The starting design is a 69-residue minibinder that lays one strand alongside a strand of its target and rests two helices against the target's helical face. That target is an archaeal ZPR1 zinc finger domain-containing protein, or possibly one domain of it.

Target sequence: MREKCPVCGNDTLETNIREEDVQYFGRMLIMSTFCTSCGYRHNDVILVDQKDPVKITFVASGEEDLKVRVIRSSYASIRIPEIGVSIDPVTSGESFVSNVEGLLFRVINIMSQLLRDSPENREEILERLKMIGRMRNGLERITIIIEDPTGNSAIVSERARVERGKFNTR

Starting design: MKKKYSDKITIYLPGGRSLTILVESNSRYFPDMAENLLDVLEDDDDPEVIKLVSYAYSYFSDYFYFFEQ

Predicted complex (target, then binder):
Amino acid sequence: MREKCPVCGNDTLETNIREEDVQYFGRMLIMSTFCTSCGYRHNDVILVDQKDPVKITFVASGEEDLKVRVIRSSYASIRIPEIGVSIDPVTSGESFVSNVEGLLFRVINIMSQLLRDSPENREEILERLKMIGRMRNGLERITIIIEDPTGNSAIVSERARVERGKFNTR
Amino acid sequence: MKKKYSDKITIYLPGGRSLTILVESNSRYFPDMAENLLDVLEDDDDPEVIKLVSYAYSYFSDYFYFFEQ
Repeated sequence: MREKCPVCGNDTLETNIREEDVQYFGRMLIMSTFCTSCGYRHNDVILVDQKDPVKITFVASGEEDLKVRVIRSSYASIRIPEIGVSIDPVTSGESFVSNVEGLLFRVINIMSQLLRDSPENREEILERLKMIGRMRNGLERITIIIEDPTGNSAIVSERARVERGKFNTR
Repeated sequence: MKKKYSDKITIYLPGGRSLTILVESNSRYFPDMAENLLDVLEDDDDPEVIKLVSYAYSYFSDYFYFFEQ
């Protein structure tokens, strides 16, 4: 079924829905969209059922960890303490199926906006960008914490610590 | 039809300060993002920052197809 592309407006947006057994996290429905006219693409997780709340903690360093799959539902918060970042949905946030690198690129974009919008904090923001760069090169570690009350988020790695059930998320 | 989302992004600073940005699907978020990334590439000369921001620009260009190769 083809829909209107949100970027170019042509009726060339194609959707594929697949069930995937996400290692360590169970079955999830993944919706992939792409536009054959302009090349827009996006991957989402579809909330079919609400699962037990989940908290996921993953310590990332180096290029191999950038490839680790990250799935965020619209209701998950994400924190990265070493660079002082918190991402919180207002009502519902951006859902995505990506990886550690894609999450970090979203953070880099925000920090780049702050360099423009908040020049008095330039040095502090630049140091955080440099820390992300060092992490990518394996010289630093960052901690990614995802808290999802719907249980539909994942960090797909045997090194991810996964806590399920009721917990205080704040 | 169109997906709407809104995220509050907080950057914690020394001295108990913080910066907050609201990111919405309906704002001019993506055009402003591209301009912000390009401004850093023009204005900053730190090789680590330039390399990192260039990767981010390429990623979002591929994701939203700002430019054709």

Binder residues S6, K8, T10 and Y12 make backbone hydrogen bonds along the target's G84 to S92 stretch. The binder's first helix lies against target N109, S112 and R116, and its second covers target F105 and nearby hydrophobic residues. All structures and changes in binding here are computational predictions, with nothing measured at the bench. Mutations are always in the binder, and each mutant is built on and compared with the current lead, initially the starting design.

Q: Binder K4 only grazes target S92, and K8 pairs its backbone with target D88. What does K4Q/K8V do?

A: Affinity is expected to stay about the same, so the starting design remains the lead. Q4 still grazes the target and V8 keeps the pairing, probably because backbone hydrogen bonds do not require a lysine side chain.

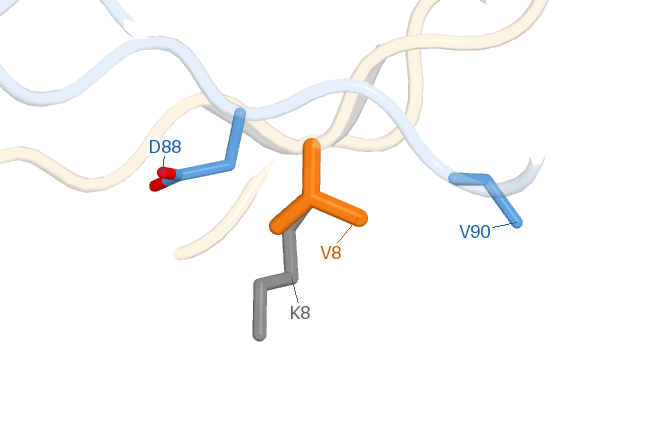
K8V beside target D88 and V90, with the old side chain in gray, the new one in orange and target residues in blue. Throughout, dashed lines are the polar contacts of just the one model drawn; only those that persist from model to model count as bonds in the text.

Q: Binder S25 has no steady contact, while Y55 rests on target F105 and R136. What about S25Q/Y55W?

A: This mutant is expected to enhance affinity and becomes the current lead. W55 keeps both neighbors, reaches target L66, I108 and I132, and hydrogen-bonds to target E101. Q25 makes no steady contact, so the larger ring covering more hydrophobic surface is the likelier explanation, though the mutations were not separated.

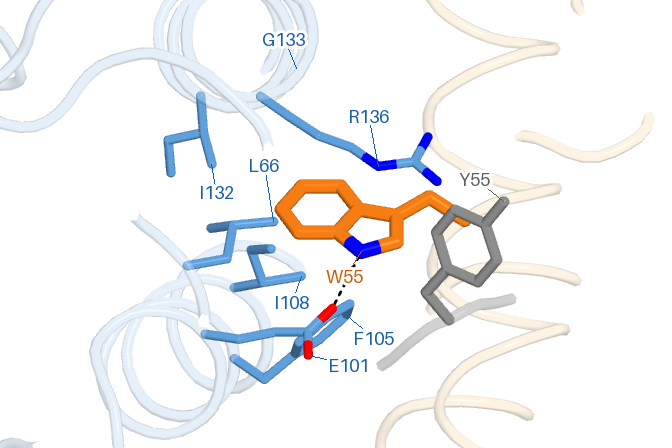
Y55W among target L66, E101, F105, I108, I132 and R136.

Q: Binder R28 leans on target V7, and Y29 brushes target R106 and N109. How does R28E/Y29F fare?

A: No real change in affinity is expected, and the lead stands. E28 lets go of target V7 and F29 stays in light contact, suggesting that neither the arginine nor the tyrosine hydroxyl contributes much.

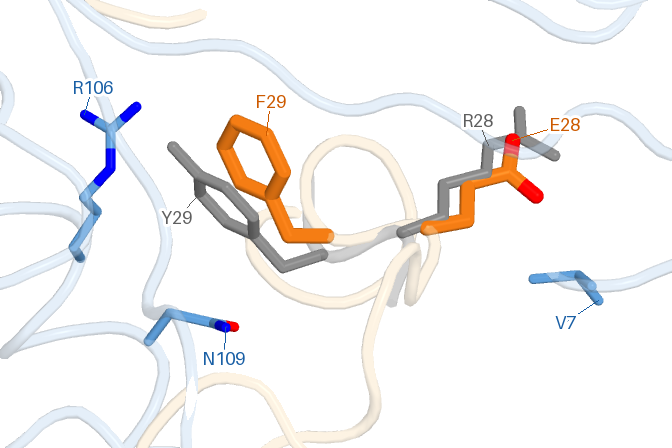
R28E and Y29F near target V7, R106 and N109.

Q: Binder D7 forms a salt bridge with target R72, touches target I87 and G93, and hydrogen-bonds to the backbone of target E94, close to that residue's negative charge. Binder P14 also meets the target, at E124. What follows from D7Y/P14K?

A: Enhanced affinity is expected, and the current lead now carries both mutations along with Q25 and W55. Y7 lies against target R72, I87 and F96 and hydrogen-bonds to target R106, while K14 adds a backbone hydrogen bond to target E124. Replacing a crowded negative charge with an aromatic ring may outweigh the lost salt bridge, but either mutation could contribute.

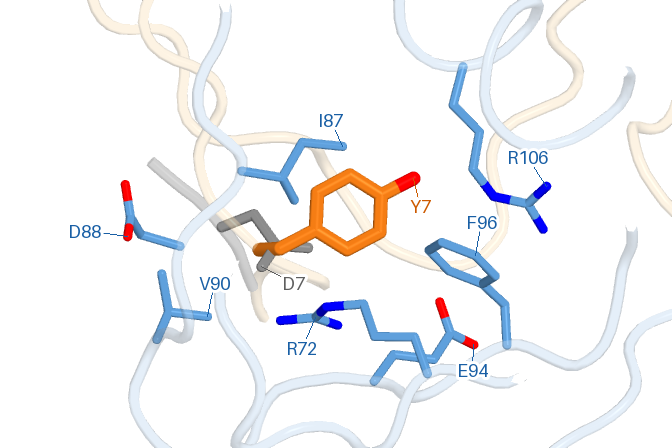
D7Y with target R72, I87, E94, F96 and R106.

Q: Binder Y7 sits against target R72, I87 and F96, and N36 hydrogen-bonds to the backbone of target S112 and to target R116. What is the effect of Y7D/N36D?

A: The pair is expected to reduce affinity and is set aside. D7 and D36 form salt bridges with target R72 and R116, respectively, but the contacts with target F96 and S112 disappear. Charge pairing apparently does not repay the lost packing and hydrogen bonding.

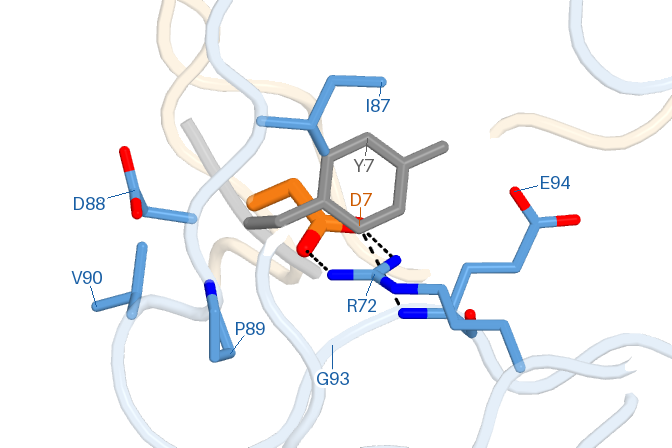
Y7D near target R72, I87, G93 and E94.

Q: Binder K8 now lies along target D88 and V90 as well as pairing backbones, and L52 touches target L129. Where does K8R/L52F lead?

A: To an expected reduction in affinity, so neither is kept. R8 retains only the backbone pairing. F52 adds target I108, while binder W55 loses some contact with target E101. The bulkier ring might disturb its neighbor, but the contacts do not settle the cause.

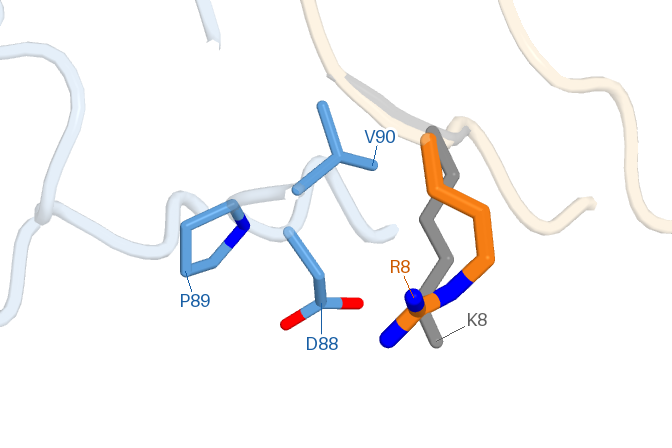
K8R beside target D88, P89 and V90.

Q: Binder I11 rests on target M111, and N36 bonds to target S112 and R116. What happens with I11V/N36D?

A: Affinity is expected to fall, and the lead is unchanged. V11 still touches target M111 and adds L114, whereas D36 again exchanges its hydrogen bonds for a salt bridge. The mutation shared with the earlier loss makes N36D a suspect without clearing the smaller valine.

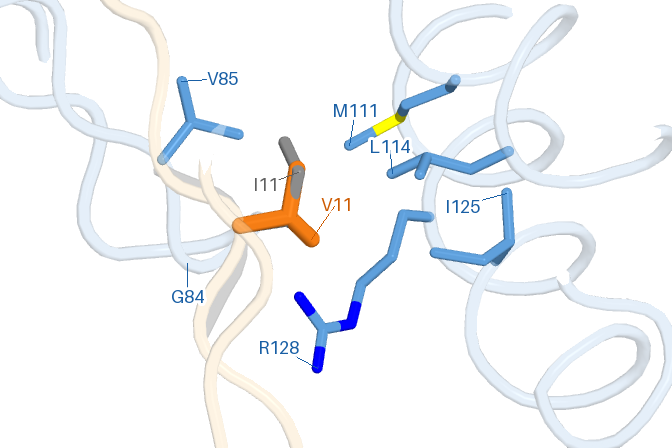
I11V near target V85, M111 and L114.

Q: Binder Y7 contacts target I87, F96 and R106, and W55 spans the patch around target F105, I108 and I132. What about Y7D/W55Y?

A: A large reduction in affinity is expected, and the mutant is dropped. D7 regains target R72 as a salt-bridge partner but sits near the like charge of target E94. Y55 keeps target E101, F105 and R136 but misses L66, I108 and I132. Since Q25 and K14 remain, this suggests that the two aromatic substitutions together account for much of the earlier gain.

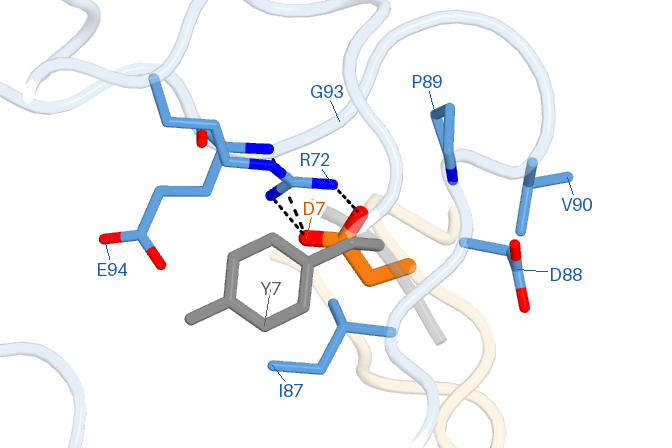
Y7D alongside target R72, I87 and E94.

Q: Binder V23 touches target I110, and N36 sits at target S112 and R116. How does V23G/N36K compare?

A: It is expected to reduce affinity and is not carried forward. G23 has no steady contact, K36 brings a positive charge close to target R116, and the binder shifts, taking its Y7 off target I87 and F96. Lost packing and charge repulsion are both plausible causes.

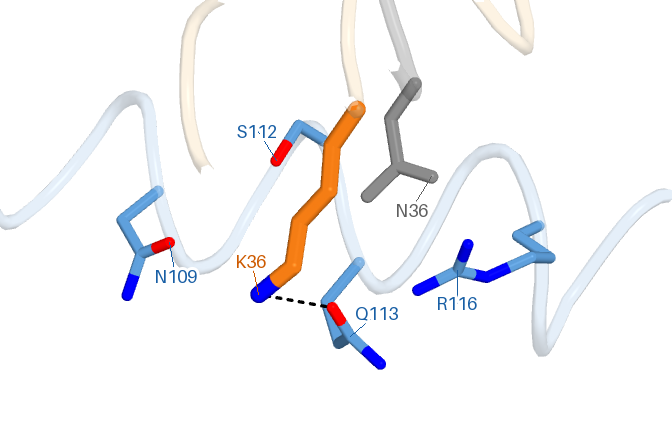
N36K near target N109, S112, Q113 and R116.

Q: Binder Y7 hydrogen-bonds to target R106 from its place against R72, I87 and F96, while binder Y63 just skims target G39. What does Y7W/Y63E bring?

A: Lower affinity is expected, so the lead holds. W7 reaches target L103 but loses R72 and the hydrogen bond to R106, and E63 makes no steady contact. This site may prefer tyrosine's size and hydroxyl, although the new negative charge could also matter.

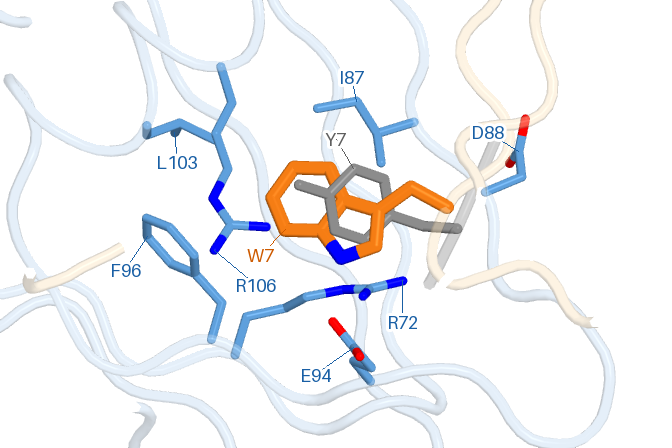
Y7W among target R72, I87, F96, L103 and R106.

Q: Near the binder's end, F66 lies on target V7, G39 and Y40, and Q69 brushes target R41, N43 and N99. What comes of F66M/Q69R?

A: Expected affinity is essentially unchanged, and the lead stays. M66 has no steady contact, and R69 makes a backbone hydrogen bond to target S98. Either these changes offset each other or this tail contributes little.

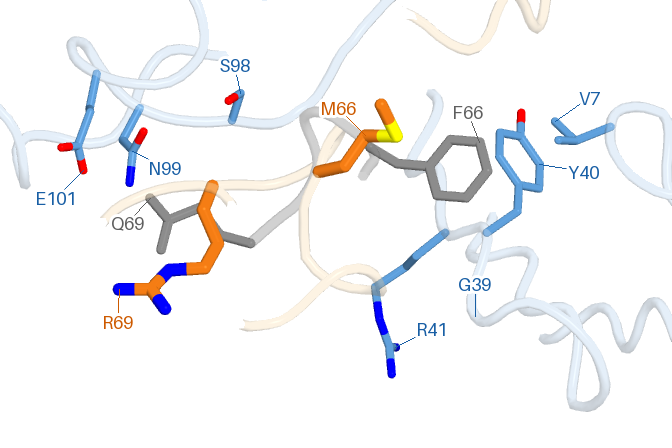
F66M and Q69R near target V7, G39, Y40, R41, S98 and N99.

Q: Binder L13 rests against target N121 and E124, and D39 forms a salt bridge with target R116. What about L13P/D39E?

A: This mutant is expected to reduce affinity sharply and is discarded. E39 preserves the salt bridge, but P13 hardly reaches the target, and binder R17 loses its bonds to target N121 and E124. Proline restricts the backbone and lacks an amide hydrogen, so it may distort the end of the strand.

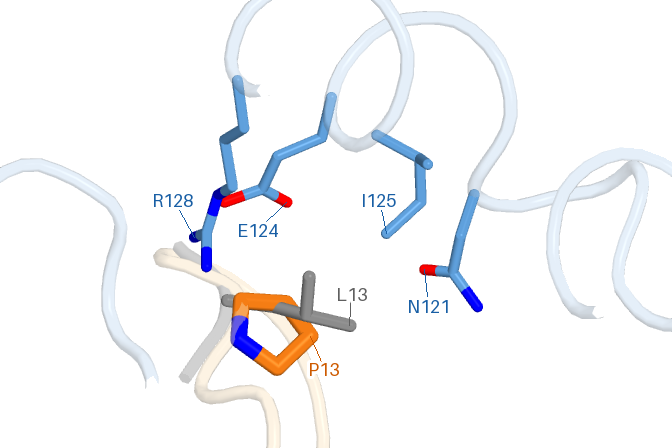
L13P near target N121, E124, I125 and R128.

Q: Binder Y63 lightly touches target G39, and F66 covers target V7, G39 and Y40. What does Y63N/F66Y change?

A: Very little in expected affinity, so the lead is retained. N63 still skims target G39, while Y66 leaves its old partners and only brushes target N109. Losing those contacts again without a penalty suggests that they are dispensable.

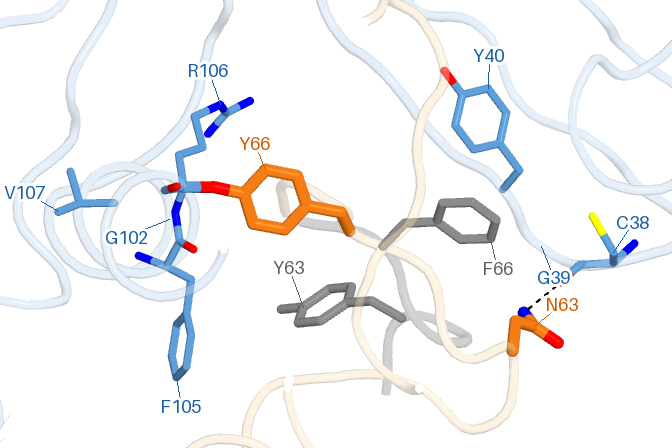
Y63N and F66Y near target G39, Y40, F105 and R106.

Q: Binder Y7 lies against target R72, I87 and F96, and Y59 against target E101 and F105. How does Y7D/Y59K do?

A: Affinity is expected to decline, and neither mutation is adopted. The binder shifts, D7 again loses target F96 and R106, and K59 keeps target F105 but forms no salt bridge with E101. Giving up aromatic packing may explain it, though K59's share is unclear because Y7D also appears in other losses.

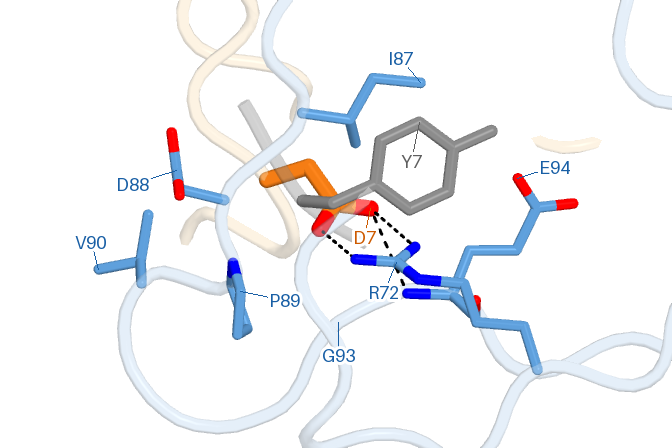
Y7D close to target R72, I87, G93 and E94.

Q: Binder L13 contacts target N121 and E124, and W55 covers the patch around target F105. What is the outcome of L13Y/W55I?

A: A steep reduction in affinity is expected, leaving the lead in place. The binder cannot be placed with confidence, so there are no new contacts to interpret. Isoleucine may be too small to replace tryptophan, or tyrosine may fit poorly at position 13.

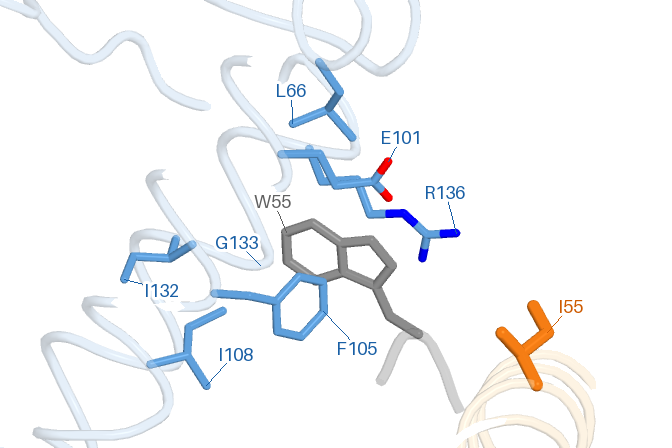
W55I, laid onto the earlier design's pose, with target L66, E101, F105, I108, I132 and R136.

Q: Binder R17 bonds to target N121 and E124, and N36 to target S112 and R116. What does R17K/N36L do?

A: It is expected to reduce affinity and is passed over. K17 merely grazes target N121. L36 touches target S112, Q113 and R116, but its side chain cannot hydrogen-bond, and binder D39 loses its salt bridge to R116. Both mutations remove polar links, so either could be responsible.

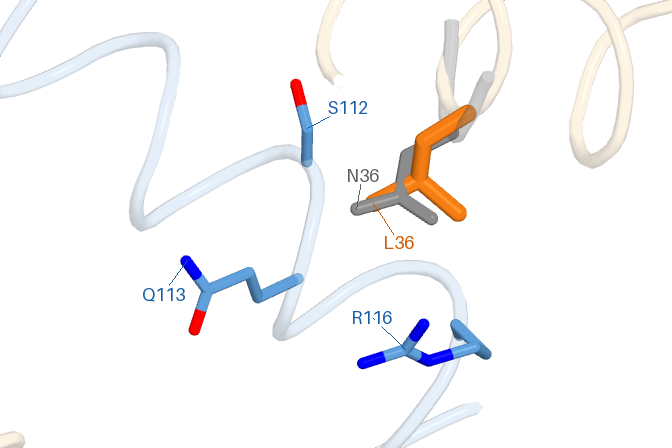
N36L beside target S112, Q113 and R116.

Q: Binder K8 runs along target D88 and V90, and W55 reaches from target L66 to R136. What about K8Y/W55L?

A: Expected affinity drops greatly, so the lead is unchanged. Y8 keeps the backbone pairing and target V90, but L55 touches only target F105, and the binder shifts. Poor coverage of this patch is the likely cause, consistent with the results for tyrosine and isoleucine at position 55.

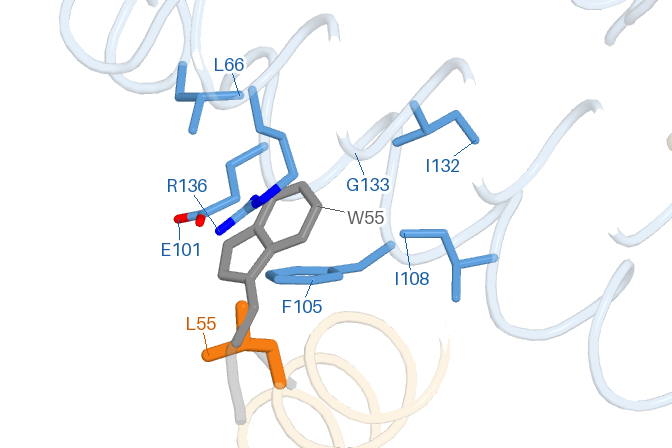
W55L among target L66, E101, F105, I108, I132 and R136.

Q: Binder V40 touches target L126, and Y59 rests on target E101 and F105. How does V40S/Y59R fare?

A: Reduced affinity is expected, and the mutant is not kept. S40 trades target L126 for S112, L115 and a backbone hydrogen bond to R122. R59 loses target F105 and scarcely reaches E101. As with lysine, a positive charge at 59 seems a poor substitute for the ring, though the polar serine may share the cost.

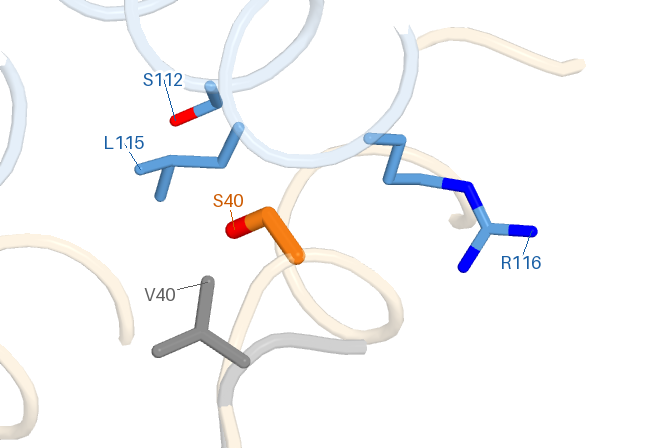
V40S near target S112, L115 and R116, with the old binder laid onto the new pose.

The best design overall is the current lead, D7Y/P14K/S25Q/Y55W. It has a confidently modelled interface and is expected to have much higher affinity than the starting design.

Final design: MKKKYSYKITIYLKGGRSLTILVEQNSRYFPDMAENLLDVLEDDDDPEVIKLVSWAYSYFSDYFYFFEQ

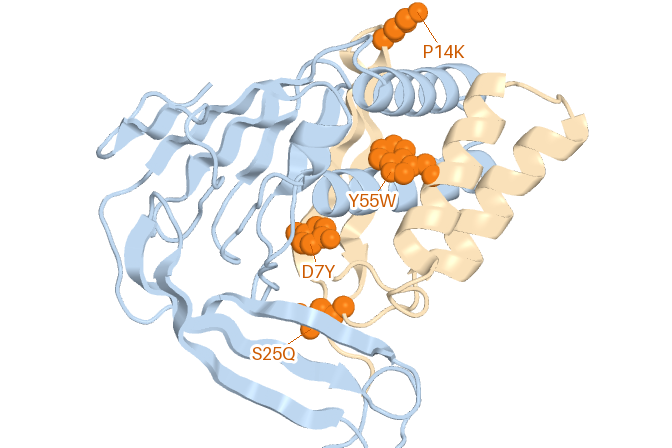
The final complex, with the target in pale blue, the binder in pale orange and side chains that differ from the start as orange spheres.

For this target, the predictions favor a binder strand paired along target G84 to E94, supported by two aromatic anchors. One is tryptophan at binder position 55, covering target L66, F105, I108 and I132. The other is tyrosine at position 7, against target I87 and F96 and bonded to R106. They also favor keeping binder N36 for hydrogen bonds to target S112 and R116, L13 and R17 at target N121 and E124, and Y59 on target F105, with hydrophobic residues at 23 and 40. Because mutations came in pairs, these individual preferences remain inferences.

Binder positions 4, 28, 29, 66 and 69 appear tolerant of the changes tried. The predictions argue against smaller side chains at 55, aspartate or tryptophan at 7, proline or tyrosine at 13, charged or hydrophobic replacements at 36, and positive charge at 59. Here they generally favor close packing and well-placed hydrogen bonds over an extra salt bridge.